# Substitutions in a nanobody against a Macrococcus DUF4314 protein

The target is a DUF4314 domain-containing protein from Macrococcus, possibly just one domain of it.

Target sequence: MMNMNRKRIEELKSEYPAGTFIVLNEMKGEPQMFSGLRGTVSKVDDLGQIHVNWENNSTLALNVDEDDFDVIGGVY

Starting nanobody (VHH), numbered sequentially along the chain: QVQLVESGGGLVQAGGSLRLSCAASGNVDNVKVAGWYRQTPGSQRELVATITGKVFSPAGNTNYVDSVKGRFTISGDNAKNTVYLQMSSLKPEDTAVYYCNLLKYDPVSGEYYDYWGQGTQVTVSS

The target's site included strand residues Val23, Gly36, Arg38, Asp70 and Ile72 and loop residues Phe34, Ser35 and Glu55. All structures and binding effects came from scoring computer models, and none was measured. Each round altered the parent sequence, the best nanobody so far, and was compared with it. Target residues are identified as such; all others are the nanobody's.

## Round 1: Thr50 to Val

Thr50, in CDR2, grazed target Phe34. With valine, predicted binding was stronger, and the substitution was kept. Val50 rested against Phe34, probably because exchanging a hydroxyl for a methyl suited the nonpolar ring.

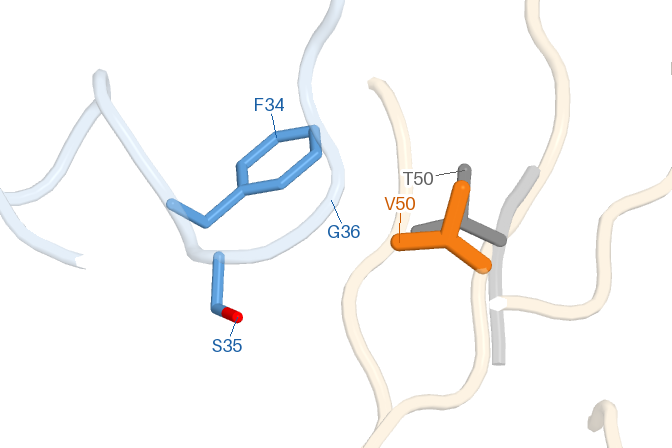
Thr50 to Val near target Phe34, Ser35 and Gly36, with the old side chain gray, the new one orange and target residues blue. The close-ups each come from a single predicted structure, whose polar contacts are dashed; only those that persist from model to model count as bonds in the text.

## Round 2: Leu103 to Arg

Leu103, in CDR3, lay against target Val23 and Ile72. Arginine was expected to reduce affinity sharply and was discarded. No reliable pose emerged, perhaps because a positive charge fitted poorly between these hydrophobic residues and near target Arg38.

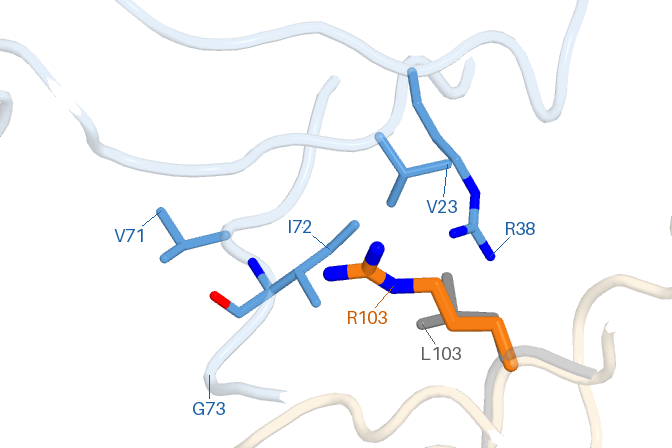
Leu103 to Arg, overlaid on the parent's pose, near target Val23, Arg38 and Ile72.

## Round 3: Tyr112 to Arg and Asp114 to Tyr

In CDR3, Tyr112 touched target Asp70 and made a backbone hydrogen bond with target Gly73. Asp114 formed a salt bridge with target Arg38, touched target Val75 and bonded backbone to backbone with target Gly74 and Tyr76. The pair was far inferior by the score and was dropped. The complex could not be modelled with confidence, and this round could not separate the two effects.

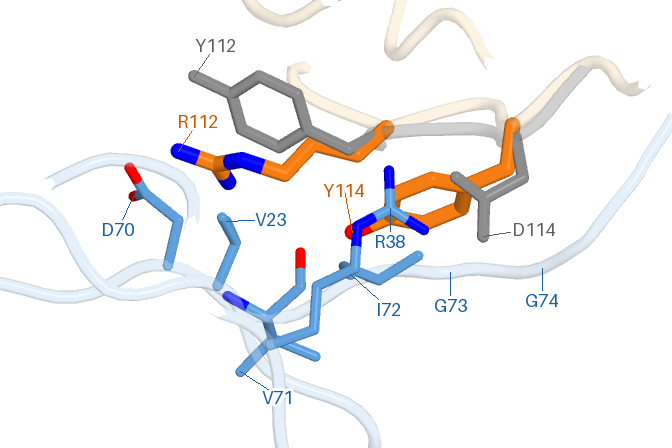
Tyr112 to Arg and Asp114 to Tyr, overlaid on the parent's pose, near target Arg38, Asp70 and Ile72.

## Round 4: Tyr113 to Arg

Tyr113 leaned on Gly73, Gly74 and Tyr76 in the target's tail. Arginine was predicted to be helpful and joined the parent sequence, although it made no lasting target contact. Glu111 lost its contact with the tail, and Tyr112 and Asp114 lost backbone bonds to it, while Leu103 gained contact with target Arg38 and Tyr112 with target Ile72. CDR3 may have settled better against the strands once released from the tail.

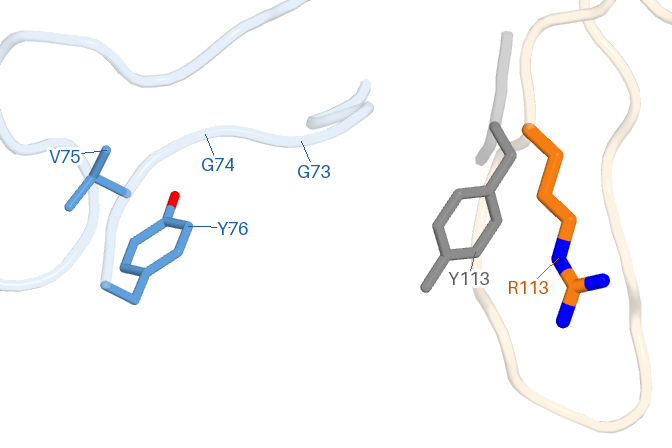
Tyr113 to Arg beside target Gly73, Gly74, Val75 and Tyr76.

## Round 5: Tyr112 to Phe

Tyr112 now touched target Asp70 and Ile72 and hydrogen-bonded to Asp70. Predicted binding was weaker with phenylalanine, so tyrosine stayed. The ring still met both residues, which suggested that the hydroxyl's missing hydrogen bond was the cost.

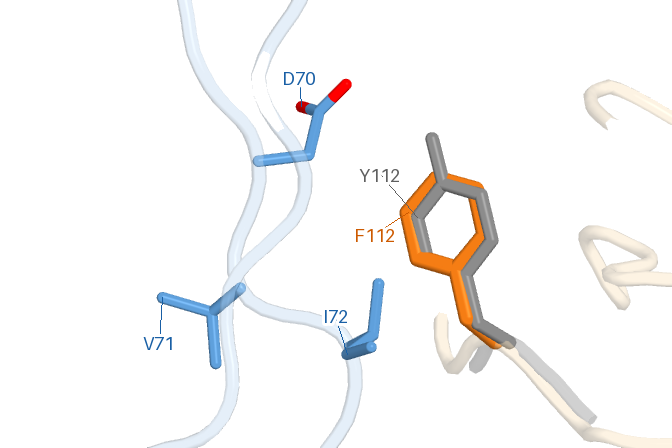
Tyr112 to Phe beside target Asp70, Val71 and Ile72.

## Round 6: Asp106 to Ser and Tyr112 to Phe

Asp106, in CDR3, had no persistent target contact, while Tyr112 engaged target Asp70 and Ile72. Together the substitutions were predicted to be very harmful and were rejected. Phe112 again lacked the Asp70 bond, though its backbone bonded to target Gly73. The larger drop than in round 5 implicated Ser106, but it remained clear of the target, leaving the cause unexplained.

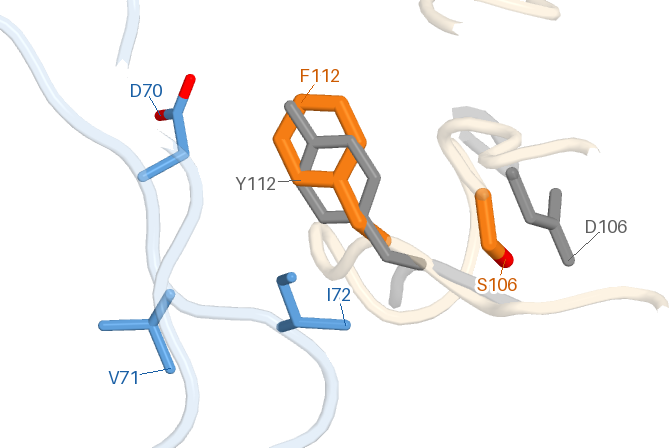
Asp106 to Ser and Tyr112 to Phe, with target Asp70, Val71 and Ile72.

## Round 7: Leu103 to Met and Asp114 to Thr

Leu103 touched target Val23, Arg38 and Ile72, and Asp114 paired with Arg38. Predicted binding was much weaker, and the parent sequence stood. Met103 retained only Val23 and Ile72, Thr114 merely brushed Arg38 and Ile72, and Thr52 lost contact with target Ser35. The broken salt bridge was a plausible cause, but neither substitution was tested alone.

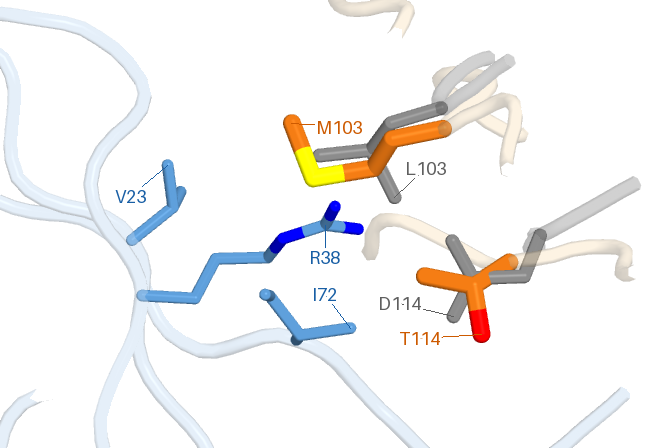
Leu103 to Met and Asp114 to Thr near target Val23, Arg38 and Ile72.

## Round 8: Thr52 to Pro and Asp114 to Trp

Thr52, in CDR2, sat against target Ser35, and Asp114 held target Arg38. This combination was expected to reduce affinity greatly and was not kept. Its placement on the target was uncertain. Proline could have distorted CDR2, and tryptophan could not form the salt bridge, so either may have contributed.

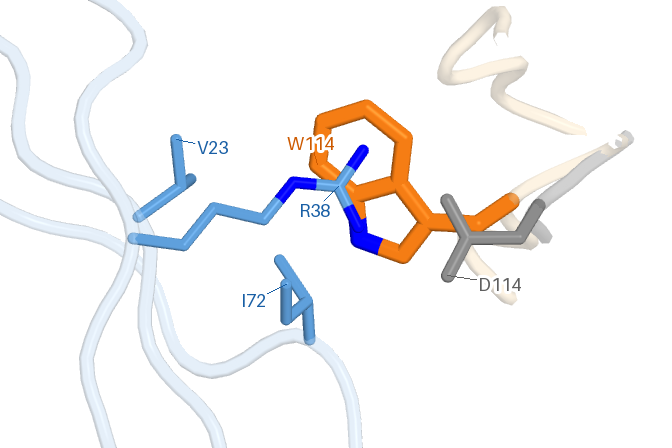
Asp114 to Trp, overlaid on the parent's pose, near target Val23, Arg38 and Ile72.

## Round 9: Val50 to Thr

Val50 rested against target Phe34. The reversion was far inferior by the score, so valine remained. Thr50 only skimmed target Phe34, Ser35 and Gly36, supporting the idea that this spot favored a nonpolar side chain.

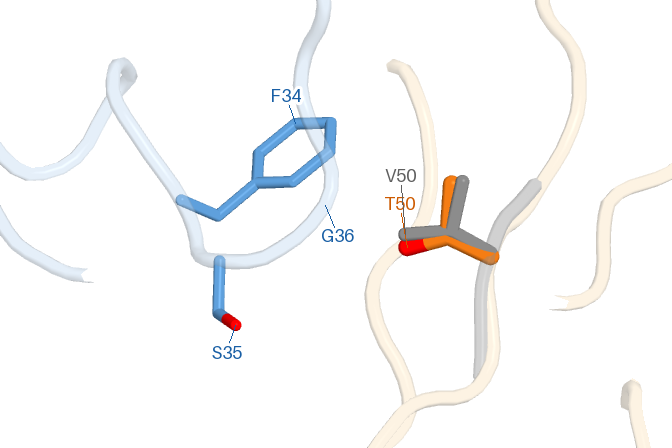
Val50 to Thr beside target Phe34, Ser35 and Gly36.

## Round 10: Asp114 to Tyr

Asp114 formed its salt bridge with target Arg38. Tyrosine alone was predicted to be very harmful and was discarded. No dependable pose was found, probably because a bulky, neutral ring could not replace the charge pair. This substitution could have been enough to account for round 3.

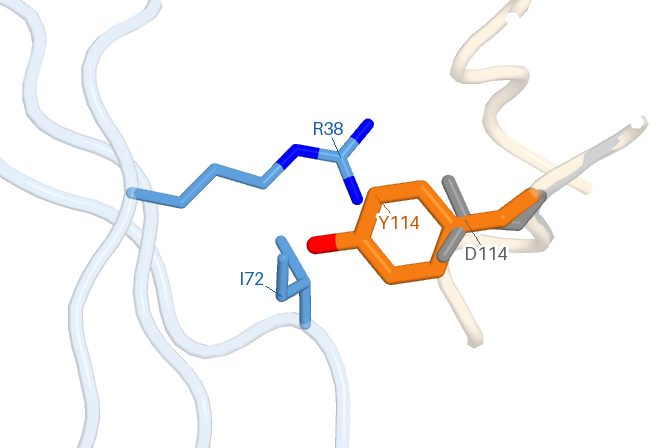
Asp114 to Tyr, overlaid on the parent's pose, near target Arg38 and Ile72.

## Round 11: Thr52 to Ser

Thr52 touched target Ser35. Serine was expected to reduce affinity and was not adopted. It scarcely reached Ser35, suggesting that threonine's methyl group helped fill the gap.

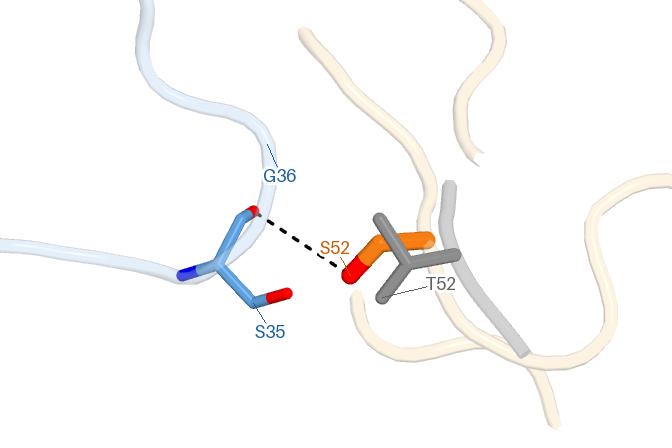
Thr52 to Ser beside target Ser35 and Gly36.

## Round 12: Val33 to Leu and Glu111 to Leu

Val33, in CDR1, covered target Gly36, while Glu111 no longer made regular target contact. The pair was expected to enhance affinity, and both were carried forward. Leu33 still covered Gly36, which Val50 now also reached, and Leu111 stayed off the target. Leu103 lost contact with target Val23, as did Tyr112 with target Asp70. A snugger fit over the glycine may have helped, but neither substitution could be credited separately.

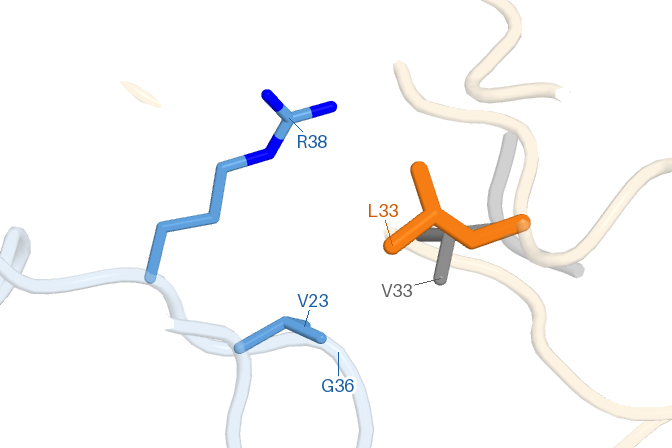
Val33 to Leu near target Val23, Gly36 and Arg38.

## Round 13: Leu103 to Phe

Leu103 now leaned on target Ile72. Phenylalanine made predicted binding much weaker and was rejected. The model gave no trustworthy pose, so hydrophobicity alone seemed insufficient; the rigid ring may have been too large.

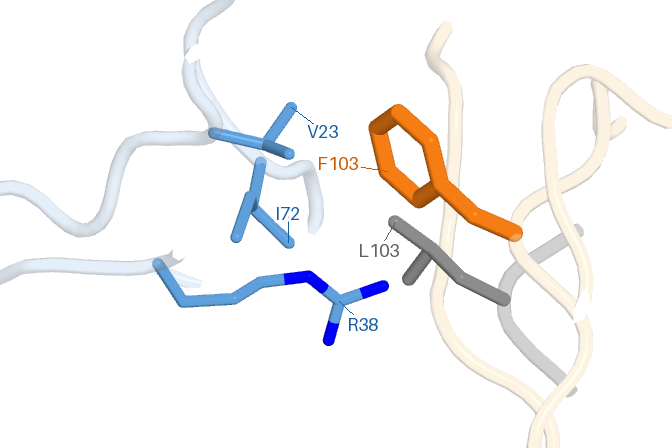
Leu103 to Phe near target Val23, Arg38 and Ile72.

## Round 14: Val50 to Tyr

Val50 touched target Phe34 and Gly36. The tyrosine variant was far inferior by the score and was set aside. It could not be placed reliably, probably because a space that suited valine could not hold a large ring.

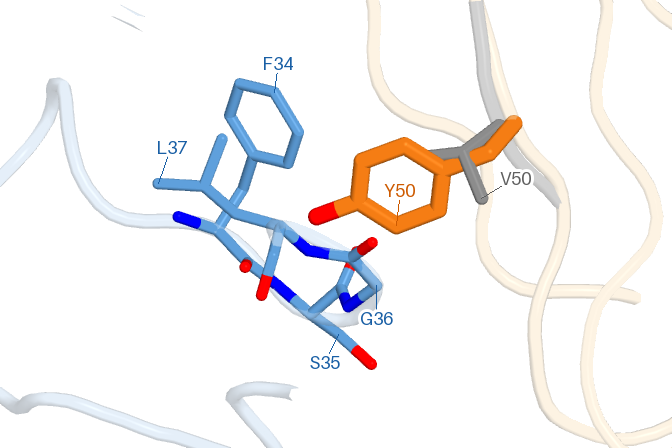
Val50 to Tyr, overlaid on the parent's pose, near target Phe34, Ser35, Gly36 and Leu37.

## Round 15: Val50 to Thr

Val50, against target Phe34 and Gly36, was reverted again, now with Leu33 and Leu111 present. The change was predicted to be very harmful, and valine stayed. Thr50 hydrogen-bonded to the backbone of target Ser35, which apparently did not repay the lost nonpolar contact.

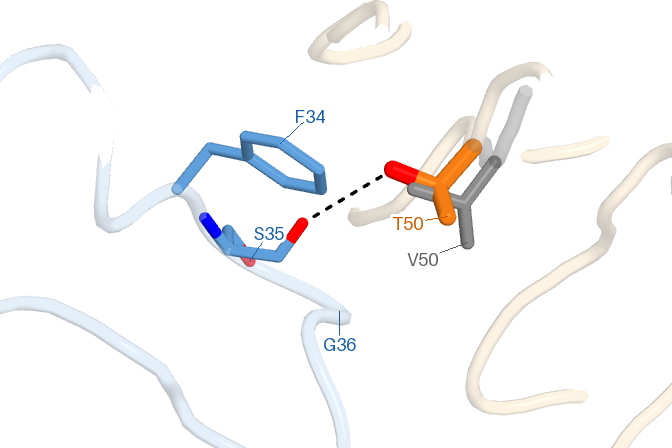
Val50 to Thr beside target Phe34, Ser35 and Gly36.

## Round 16: Asn101 to Glu

Asn101, in CDR3, hydrogen-bonded to target Arg38. Predicted binding was weaker with glutamate, so asparagine was retained. Glu101 did form a salt bridge with Arg38, but Thr52 lost contact with target Ser35. With Asp114 already serving that arginine, another acid may have added little while disturbing the fit.

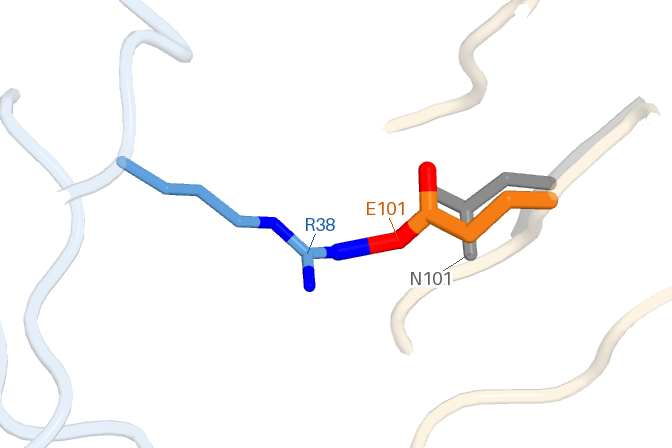
Asn101 to Glu beside target Arg38.

## Round 17: Val50 to Thr and Asp114 to Glu

Val50 met target Phe34 and Gly36, and Asp114 paired with target Arg38. The two substitutions were expected to reduce affinity greatly and were dropped. Glu114 preserved the salt bridge and Leu103 regained target Val23, but Thr50 only grazed target Phe34, Ser35 and Gly36. Since Thr50 alone had been very costly, glutamate's own effect remained unclear.

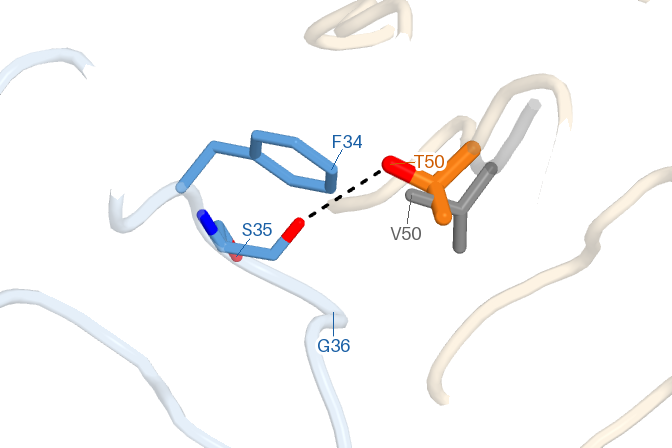
Val50 to Thr with target Phe34, Ser35 and Gly36.

## The final design

The best design came from round 12 and carried Val33 to Leu, Thr50 to Val, Glu111 to Leu and Tyr113 to Arg. It was far superior to the start by the score, and its interface was modelled with confidence.

Final sequence: QVQLVESGGGLVQAGGSLRLSCAASGNVDNVKLAGWYRQTPGSQRELVAVITGKVFSPAGNTNYVDSVKGRFTISGDNAKNTVYLQMSSLKPEDTAVYYCNLLKYDPVSGLYRDYWGQGTQVTVSS

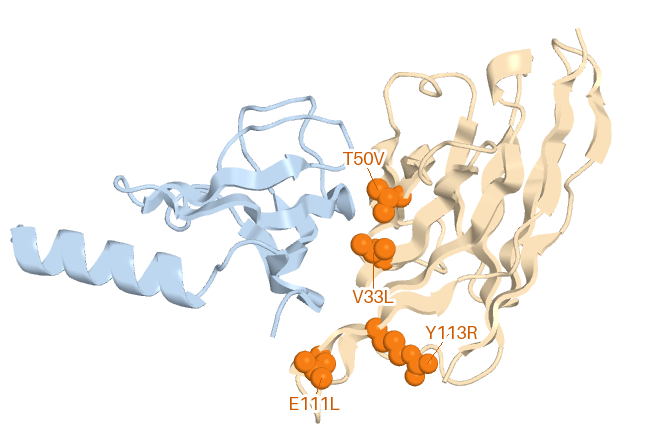
The final complex, with the target pale blue, the nanobody pale orange and side chains that differ from the start as orange spheres.

## What this target wants from a binder

The predictions favored a compact, nonpolar valine at position 50 against target Phe34 and Gly36, with Leu33 alongside and Thr52 against target Ser35. At target Arg38, they favored an acid at 114 and a neutral hydrogen-bonding partner, Asn101. Target Ile72 was best met by Leu103 and Tyr112, while contact with the target's tail appeared dispensable.

Other contacts in the final model went untested. Lys32 met target Val23, Asn25 and Asp70, and in the framework, Tyr37 met target Glu55, Leu47 target Phe34 and Glu55, Asn63 target Phe34, and Asp66 target Gln32.

The predictions argued against threonine at 50, large rings at 50, 103 or 114, arginine at 103, glutamate at 101, and trimming Thr52 or Tyr112. A new hydrogen bond or salt bridge did not ensure stronger predicted binding when neighboring contacts were lost.